# Single-residue replacements in a nanobody designed against a plant glutaredoxin domain-containing protein

The target is a glutaredoxin domain-containing protein from Embryophyta: MEDSLGEEQRMAQAMQEIEKLVQENAVVVFSQSRCCMCHVVKRLFCNLGVGPTVHELDERKEGVDMEKALLRLNNTVVLPTVFVGGKLVGGVDAVMAAHVSGNLVPRLKEAGALWL

The starting binder is a nanobody (VHH), numbered sequentially rather than by an antibody scheme: EVQLVESGGGLVKPGGSLRLSCAASGFTFNWNRMAWFRQAPGKEREFVSKIWSKGVTVYADSVKGRFTISRDNAKNSLYLQMNSLRAEDTAVYYCARPSVLSPPEDDIWGQGTLVTVSS

Predicted starting complex, target first:
Amino acid sequence: MEDSLGEEQRMAQAMQEIEKLVQENAVVVFSQSRCCMCHVVKRLFCNLGVGPTVHELDERKEGVDMEKALLRLNNTVVLPTVFVGGKLVGGVDAVMAAHVSGNLVPRLKEAGALWL
Amino acid sequence: EVQLVESGGGLVKPGGSLRLSCAASGFTFNWNRMAWFRQAPGKEREFVSKIWSKGVTVYADSVKGRFTISRDNAKNSLYLQMNSLRAEDTAVYYCARPSVLSPPEDDIWGQGTLVTVSS
């Protein structure tokens, strides 16, 4: 009973933490250290010459609550969840689609993550 | 109530300098990215500069090298140092807090401060 009420408060706190972290840097990736798809996204950014700010949720006390909050935002695969320019891009499929369509690099430049 | 209040606008000659200030209240300033926009008469509002909460800055091409955005989290204040001002910099300058998880219409704007660059 009390865990249910406390869970709503933890969910709200987790959402607020996500909002804070997303506003800290131009490229933010929520990840887990053992996630294969998360590594694909990290490698993509490195290949583009972008150093993403990565938050490994399995290394954070609030990580489980943050994963629940990210599922609400993404409504698909929880991790990786990628924000560029303070706006949600999505998971691996969304990031790769943005890259292939030529929309990812302009968003990175507008965010200040790429100098070209 | 969330509020942004700009100040520091005025009349200045070409080549002059001004420093704009934006006093923020009603939210946790140091968690938020902040931005400056401007609107010249008869034109759409345009991006000038933004600063991420960890301090990375971005500038519109038209102001790079002349304008400097900065923040003072202890004073809940955002600044825009404008040097080498030109006539085309004449506009109402707006302090903004962009929305994060909400639609863009939920962005928070100040009332604006007028900068006039004229001989």
């Amino acid at each position: 009973m009390e865990d249910s009420l406390g869970e709503e408060q933890r969910m709200a706190q987790a959402m607020q933490e996500i909002e804070k972290l997303v506003q800290e840097n131009a490229v933010v990736v929520f990840s887990q250290s053992r996630c294969c798809m998360c590594h694909v996204v990290k490698r993509l950014f490195c290949n583009l010459g972008v150093g993403p700010t990565v938050h490994e949720l399995d290394e954070r006390k609030e990580g489980v609550d943050m994963e629940k909050a990210l599922l609400r935002l993404n409504n698909t695969v929880v991790l990786p969840t990628v924000f560029v320019g303070g706006k949600l891009v999505g998971g691996v499929d969304a990031v790769m689609a943005a890259h292939v369509s030529g929309n990812l690099v302009p968003r990175l430049k507008e965010a200040g993550a790429l100098w070209l | 109530e969330v509020q942004l209040v700009e100040s520091g606008g005025g009349l200045v000659k070409p080549g002059g300098s001004l420093r704009l200030s934006c006093a923020a209240s009603g939210f946790t300033f140091n968690w938020n990215r902040m931005a400056w926009f401007r609107q010249a008469p008869g034109k759409e509002r345009e991006f000038v500069s933004k600063i991420w909460s960890k301090g990375v800055t971005v500038y519109a091409d038209s102001v790079k090298g002349r304008f400097t955005i900065s923040r003072d989290n202890a004073k809940n204040s955002l600044y825009l140092q404008m040097n080498s001002l030109r006539a085309e910099d004449t506009a109402v300058y707006y302090c903004a807090r962009p929305s994060v998880l909400s639609p863009p219409e939920d962005d928070i704007w100040g009332q604006g401060t007028l900068v006039t660059v004229s001989s």

All structures and binding outcomes described here come from computation, and none has been measured.

## 1. Val56Gln

Val56, in the binder's CDR2, has no persistent contact with the target. With glutamine in its place, predicted affinity increases. Gln56 forms a hydrogen bond to the backbone of Gly112 in a target loop, suggesting that a longer, polar side chain reaches a partner unavailable to valine. This mutant becomes the parent sequence, on which further replacements are made and judged.

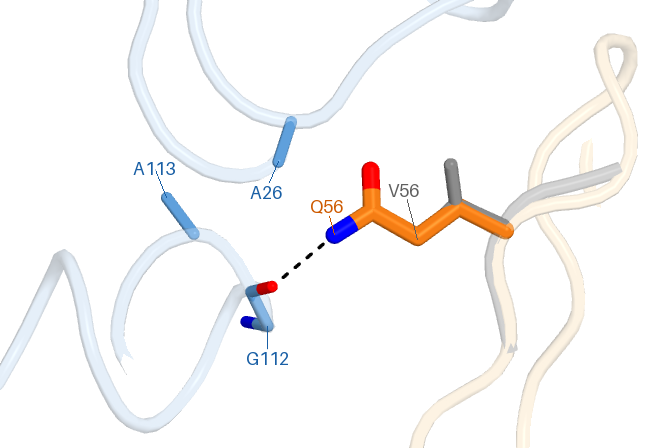
Val56Gln, with the old side chain in gray, the new one in orange, and target residues Ala26, Gly112 and Ala113 in blue. Throughout, dashed lines are the polar contacts of just the one model drawn; a bond that most other predictions lack is treated as absent in the text.

## 2. Trp31Ser

Trp31 of CDR1 rests against target Lys20 and makes a backbone hydrogen bond to Gln23, both helical residues. The serine mutant is expected to be a much weaker binder. It cannot be placed reliably on the target, so its contacts are unknown. Serine is probably too small to replace the broad indole surface that covers the lysine. Trp31 is retained.

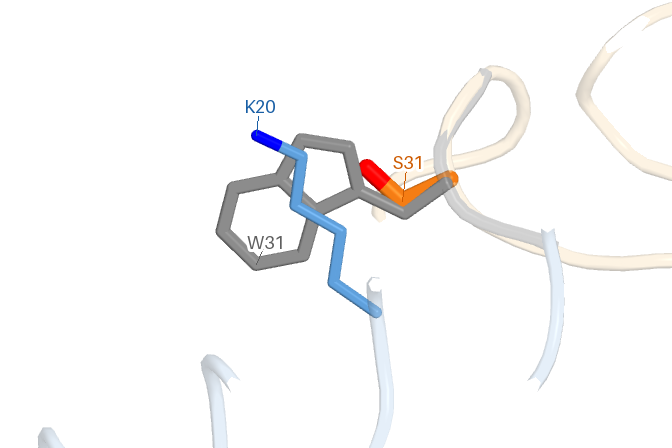
Trp31Ser beside target Lys20.

## 3. Ser99Glu

In CDR3, Ser99 only grazes target Lys87. Replacing it with glutamate is computed to be unfavorable. Although the opposite charges might suggest a salt bridge, Glu99 forms no lasting contact, and the neighboring binder residue Val100 loses its packing against target Glu19. The longer side chain may disturb the loop while offering nothing in return. The parent sequence keeps serine.

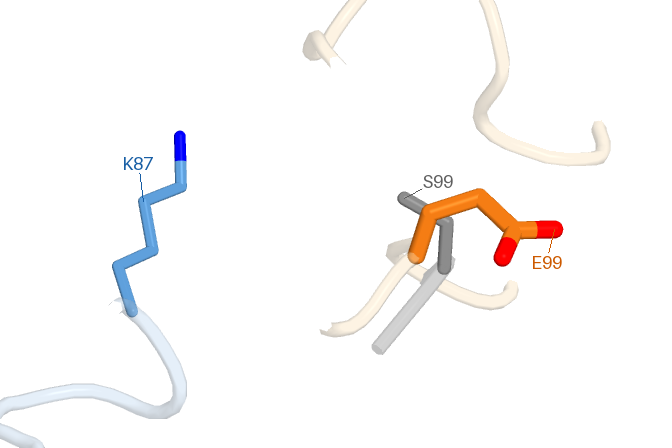
Ser99Glu near target Lys87.

## 4. Val100Phe

The binder's Val100, also in CDR3, lies against the helical target residues Glu19 and Gln23. Predicted binding is far weaker with phenylalanine, and the replacement is discarded. No dependable bound arrangement emerges, but a plausible explanation is that the space beside the helix accommodates a compact branched side chain and cannot take an aromatic ring.

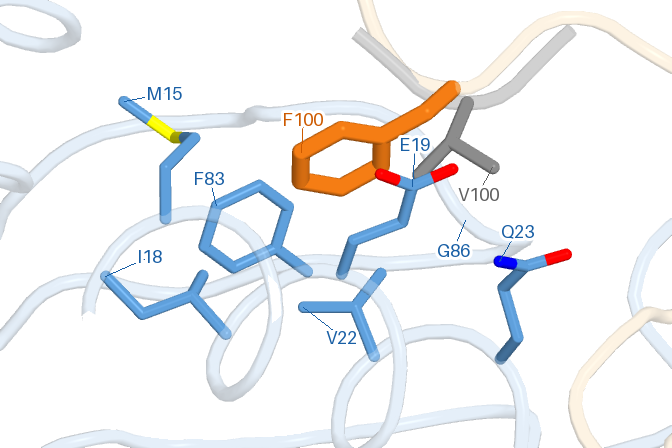
Val100Phe among target residues including Glu19, Val22, Gln23 and Phe83.

## 5. Ser99Gln

This mutant puts glutamine in place of CDR3 Ser99, which has marginal contact with target Lys87. Predicted affinity decreases, so serine stays. Gln99 makes a backbone hydrogen bond to Lys87, while binder Val100 gains contact with target Val22 and loses it with Glu19. Since glutamate and glutamine both cost the Glu19 contact, side-chain length is a likelier cause than charge.

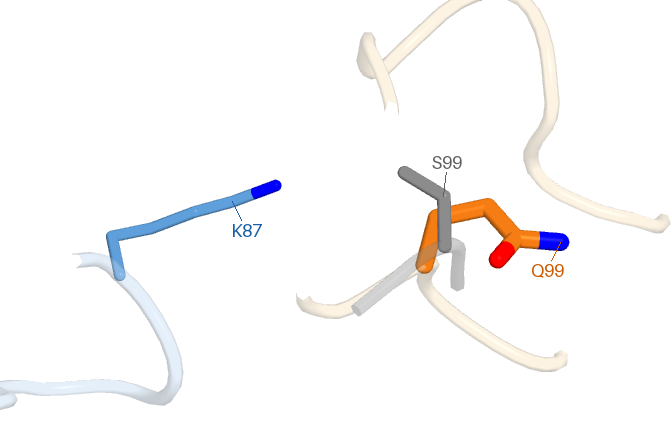
Ser99Gln shown with target Lys87.

## 6. Lys50Phe

Lys50 in CDR2 touches target Ala111. Exchanging it for phenylalanine leaves predicted binding essentially unchanged. Phe50 has no consistent contact with the target, while binder Arg33 picks up packing against target Gln23. Either these changes offset each other or the lysine contributes little to begin with. The replacement is not carried forward.

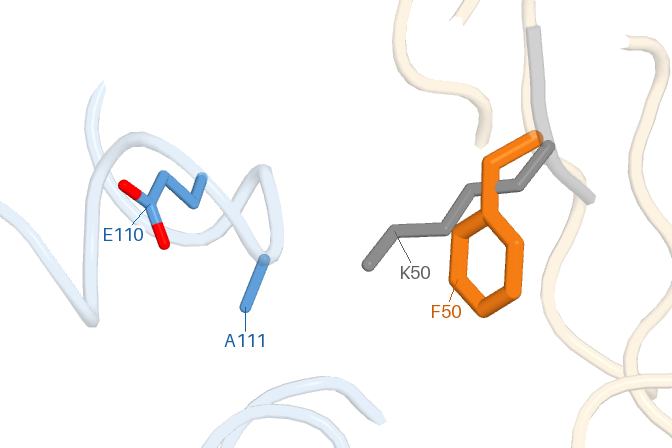
Lys50Phe near target Glu110 and Ala111.

## 7. Val100Asp

Aspartate here replaces Val100, the CDR3 residue that leans on target Glu19 and Gln23. The change is predicted to weaken binding greatly, and the modelled complex is too uncertain to assign contacts. Aspartate is close to valine in size, so the likely problem is the exchange of a nonpolar surface for a negative charge next to Glu19. Taken with Val100Phe, this suggests a need for both compactness and hydrophobicity. Valine remains.

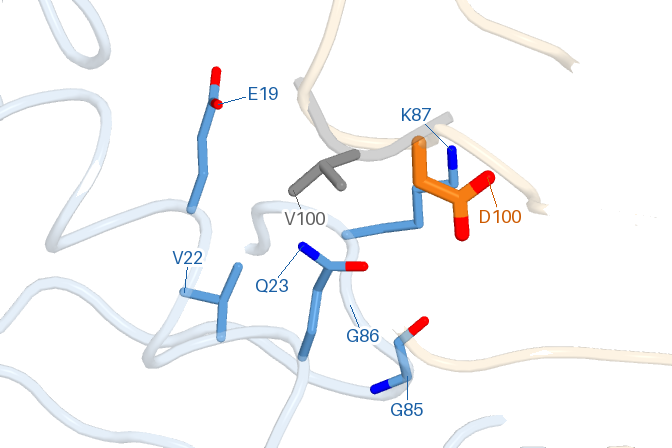
Val100Asp overlaid on the earlier design's pose, with target residues including Glu19, Val22 and Gln23.

## 8. Leu101Gln

Leu101 of CDR3 nestles among target Met15, Glu19, Leu73 and Phe83. A glutamine at this position is computed to be highly unfavorable and yields no credible placement of the binder. The methionine, leucine and phenylalanine form a nonpolar patch, where an amide would presumably shed water without finding adequate hydrogen-bond partners. The parent sequence is unchanged.

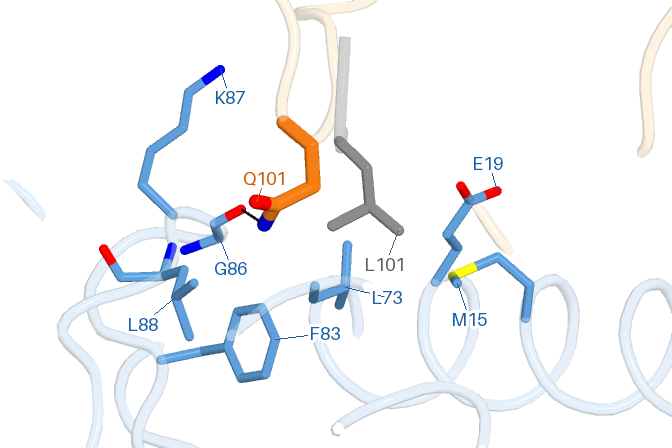
Leu101Gln with surrounding target residues, including Met15, Glu19, Leu73 and Phe83.

## 9. Leu101Pro

The same CDR3 leucine, in contact with target Met15, Glu19, Leu73 and Phe83, is now changed to proline. Predicted affinity decreases sharply, and the binding mode is left unresolved. Proline is nonpolar, but it has a short reach and constrains the backbone. Both replacements at this position are consistent with a need to fill the hydrophobic patch, and leucine is kept.

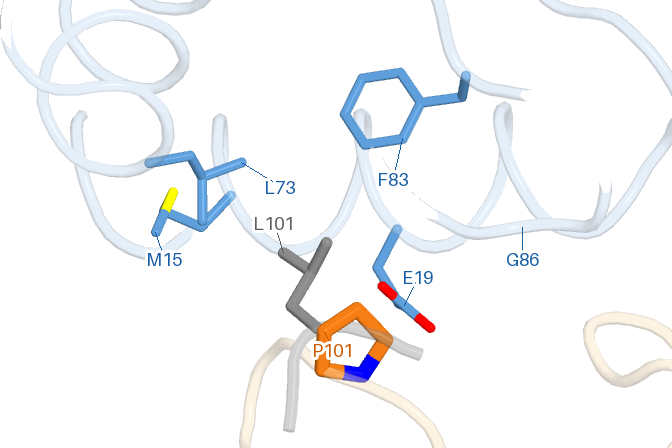
Leu101Pro facing target Met15, Glu19, Leu73 and Phe83.

## 10. Ser53Arg

Ser53 in CDR2 hydrogen-bonds to the backbone of target Gln23 through both its own backbone and its hydroxyl. With arginine there, the nanobody is expected to be a far weaker binder. The prediction offers no trustworthy complex to inspect. The close approach of the two backbones probably leaves little room for a large side chain, and the hydroxyl is lost as well. Serine is retained.

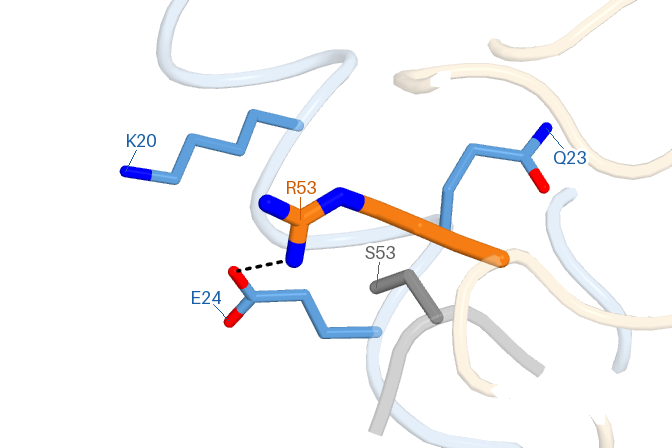
Ser53Arg alongside target Lys20, Gln23 and Glu24.

## 11. Gln56Phe

Gln56, introduced into CDR2 by the first mutant, hydrogen-bonds to the backbone of target Gly112. Phenylalanine is predicted to weaken binding severely, and no well-defined complex results. The ring cannot make that bond, but neither could the original valine, which still allowed a defined interface. Aromatic bulk near the target's loops may therefore impose a further penalty. Gln56 stays in the parent sequence.

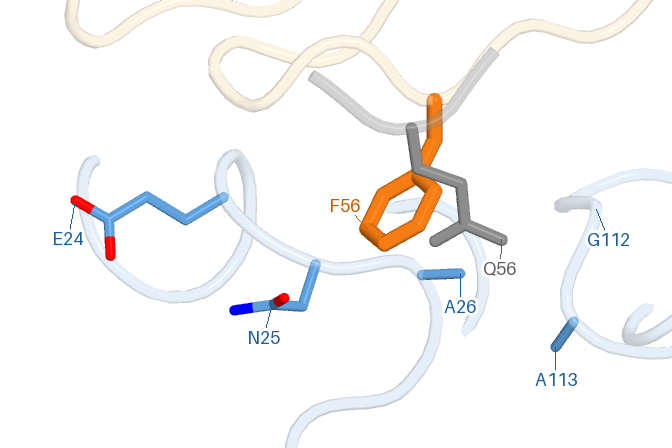
Gln56Phe near target Asn25, Ala26, Gly112 and Ala113.

## 12. Arg33Ala

Arg33 of CDR1 makes a backbone hydrogen bond to target Gln23, bonds to the backbone of Gly85 and lies against Gly86, close to the like-charged Lys87. On truncation to alanine, predicted binding is much stronger.

Ala33 preserves the backbone bond to Gln23 and gives up the other contacts. Elsewhere in the binder, Gln56 gains a hydrogen bond to the backbone of target Ala26, Val58 and Val100 gain packing against target Ala111 and Val22 respectively, and Trp52 loses contact with target Glu24. Relief of the repulsion from Lys87, perhaps helped by the removal of bulk, appears to let the binder settle more favorably. Val56Gln + Arg33Ala becomes the parent sequence.

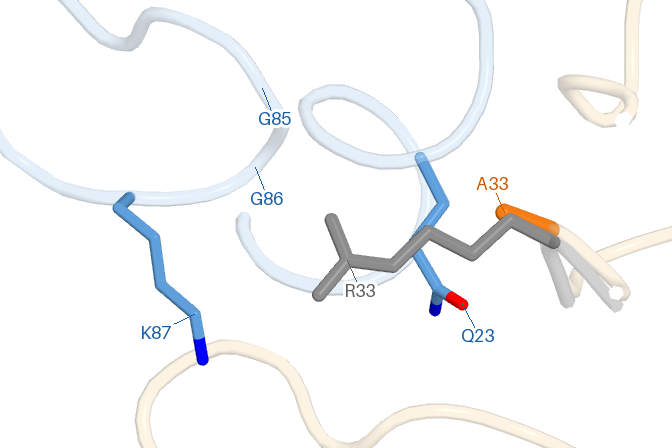
Arg33Ala with target Gln23, Gly85, Gly86 and Lys87.

## 13. Lys54His

Lys54 in CDR2 shares a backbone-to-backbone hydrogen bond with target Glu24 and lies along Glu24 and Asn25. Histidine is computed to be strongly unfavorable and is not adopted. His54 keeps the interactions with Glu24 but no longer touches Asn25. In CDR3, Val100 gains a backbone hydrogen bond to target Lys87 but leaves Val22, and Leu101 loses target Phe83. The ring may shift the binder enough to loosen this distant packing, and losing a positive charge near Glu24 could also contribute.

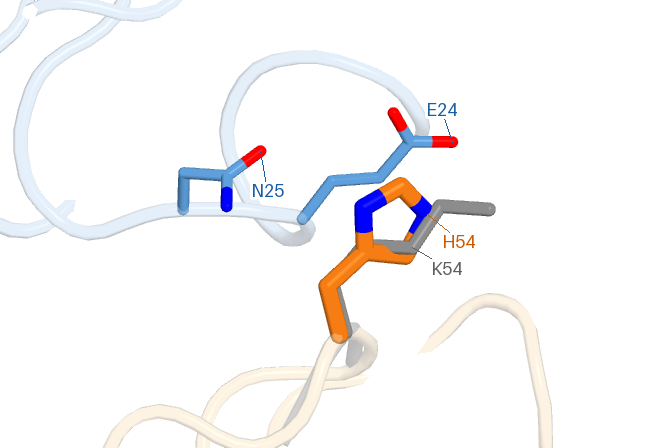
Lys54His next to target Glu24 and Asn25.

## 14. Val58Arg

The CDR2 residue Val58 sits against target Ala111 and Gly112. When it becomes arginine, predicted affinity decreases greatly, and the binder's position on the target is uncertain. A long, charged side chain is probably hard to fit against this surface, and the nearby target Lys109 might repel it. The parent sequence retains valine.

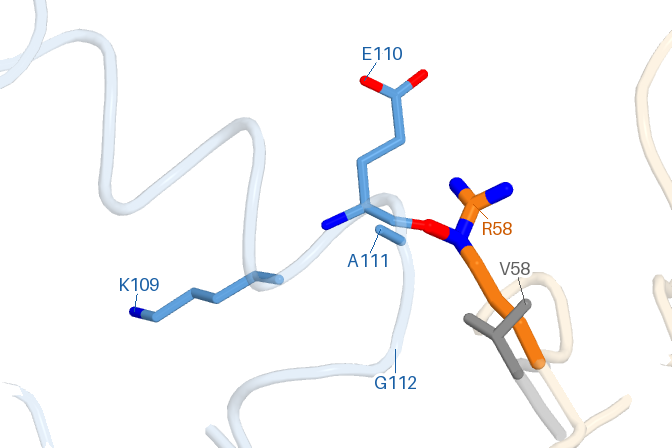
Val58Arg beside target Lys109, Glu110, Ala111 and Gly112.

## 15. Val58Asn

Asparagine now takes the place of binder Val58, which covers target Ala111 and Gly112. The mutant is expected to be a weaker binder and is set aside. Asn58 maintains that packing and adds a hydrogen bond to the backbone of target Glu110, so the contacts alone do not explain the result. The cost of desolvating an amide may exceed the value of the bond. Along with the larger penalty for arginine, this points to a preference for a small nonpolar residue.

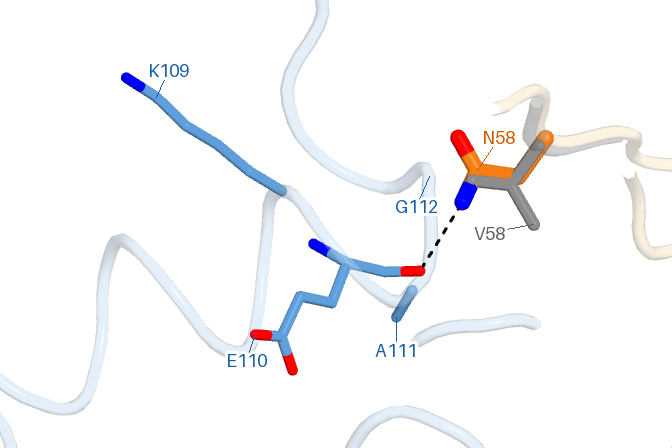
Val58Asn with the target segment from Lys109 to Gly112.

## 16. Trp52Val

Trp52 of CDR2 contacts target Gln23, Asn25, Ala26, Gly85, Gly86 and Ala111, and hydrogen-bonds to the Ala111 backbone. Predicted binding is much weaker with valine, for which no convincing complex is obtained. Valine is hydrophobic, but it presumably cannot span these separate segments of the target, and its side chain has no hydrogen-bond donor. Tryptophan is kept.

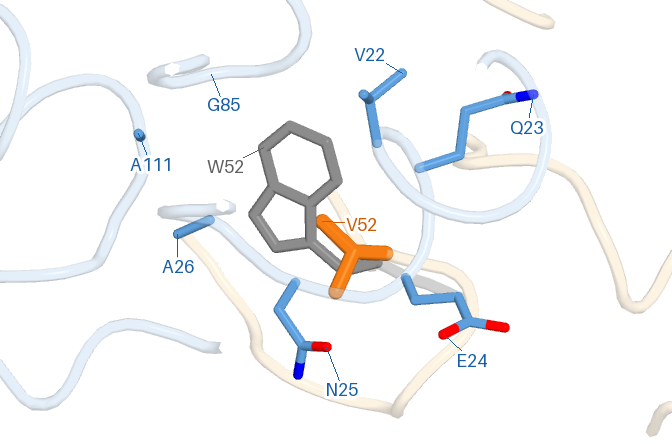
Trp52Val superimposed on the earlier design's pose, with target residues including Gln23, Ala26, Gly85 and Ala111.

## 17. Ser53Asn

Binder Ser53, whose backbone and hydroxyl both engage the backbone of target Gln23, is replaced by asparagine. This is predicted to weaken binding substantially, and the mutant's contacts cannot be established. Asparagine is polar and much smaller than arginine, yet it too carries a large penalty. The position seems to depend on serine's small size and the placement of its hydroxyl, and the parent sequence stands.

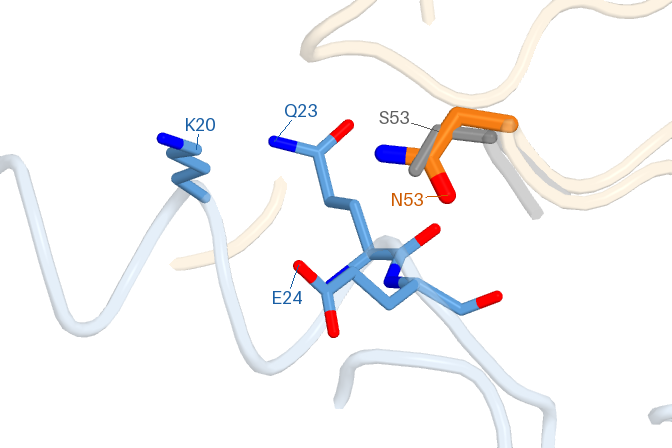
Ser53Asn near target Lys20, Gln23 and Glu24.

## 18. Trp52His

Histidine replaces binder Trp52, which bridges target Gln23, Asn25, Ala26, Gly85 and Gly86 and both touches and hydrogen-bonds to Ala111. The replacement is computed to be very unfavorable, leaves the bound geometry undetermined, and is rejected. Histidine offers an aromatic ring and a potential donor, but on a smaller frame. As with valine, the likely deficit is the area and reach of the indole.

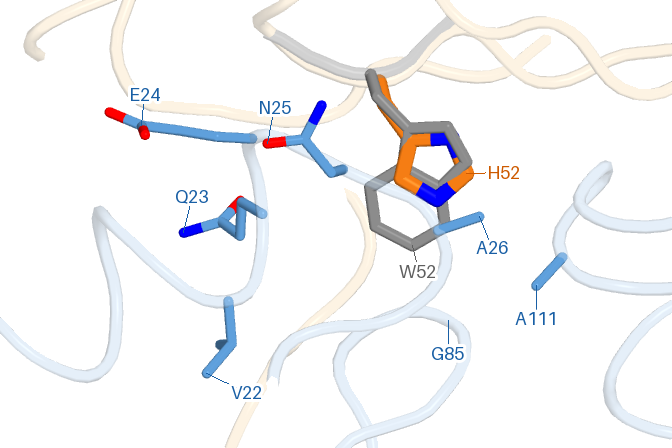
Trp52His among target residues including Gln23, Asn25, Ala26, Gly85 and Ala111.

## The final design and the target's preferences

The best design is Val56Gln + Arg33Ala. It is expected to be a much stronger binder than the starting nanobody, although its interface is predicted with only moderate confidence.

Its sequence is: EVQLVESGGGLVKPGGSLRLSCAASGFTFNWNAMAWFRQAPGKEREFVSKIWSKGQTVYADSVKGRFTISRDNAKNSLYLQMNSLRAEDTAVYYCARPSVLSPPEDDIWGQGTLVTVSS

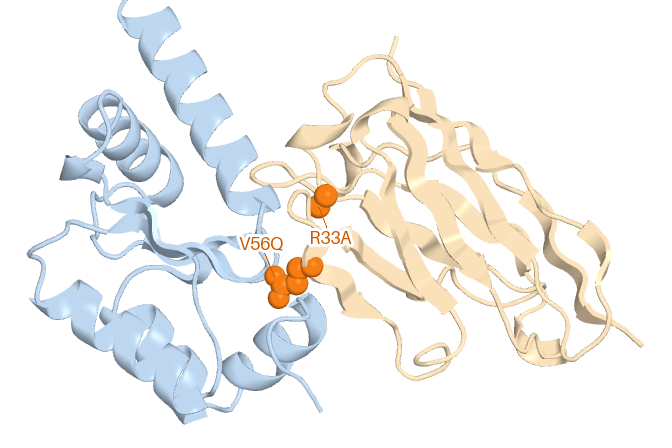
The final complex, with the target in pale blue, the binder in pale orange, and the Val56Gln + Arg33Ala side chains as orange spheres.

The predictions favor a binder that holds the target's helical residues Gln23 and Glu24 through backbone hydrogen bonds from binder positions 33, 53 and 54, and surrounds these bonds with closely fitted packing. Tryptophan is preferred at binder position 31, over target Gln16 and Lys20, and at position 52, where it links several target segments. In CDR3, a compact nonpolar valine at 100 suits the helix surface, and leucine at 101 suits the patch formed by target Met15, Leu73 and Phe83.

Around these anchors, the favored binder residues are serine at 53 and 99, lysine at 54 and valine at 58. Position 56 benefits from a glutamine that can reach the target's loop backbone, at Ala26 in the final model. Position 33 does better with a small, neutral alanine than with arginine close to target Lys87, while position 50 accepts lysine and phenylalanine about equally.

The predictions disfavor shrinking either tryptophan, enlarging either serine, placing aromatic rings at 54, 56 or 100, introducing polar or charged groups at 58, 100 or 101, and putting proline at 101. They also caution against judging a replacement by its hydrogen bonds alone: Asn58 and Gln99 each add a bond while predicted affinity decreases, whereas Ala33 gives up a bond and predicted affinity increases greatly.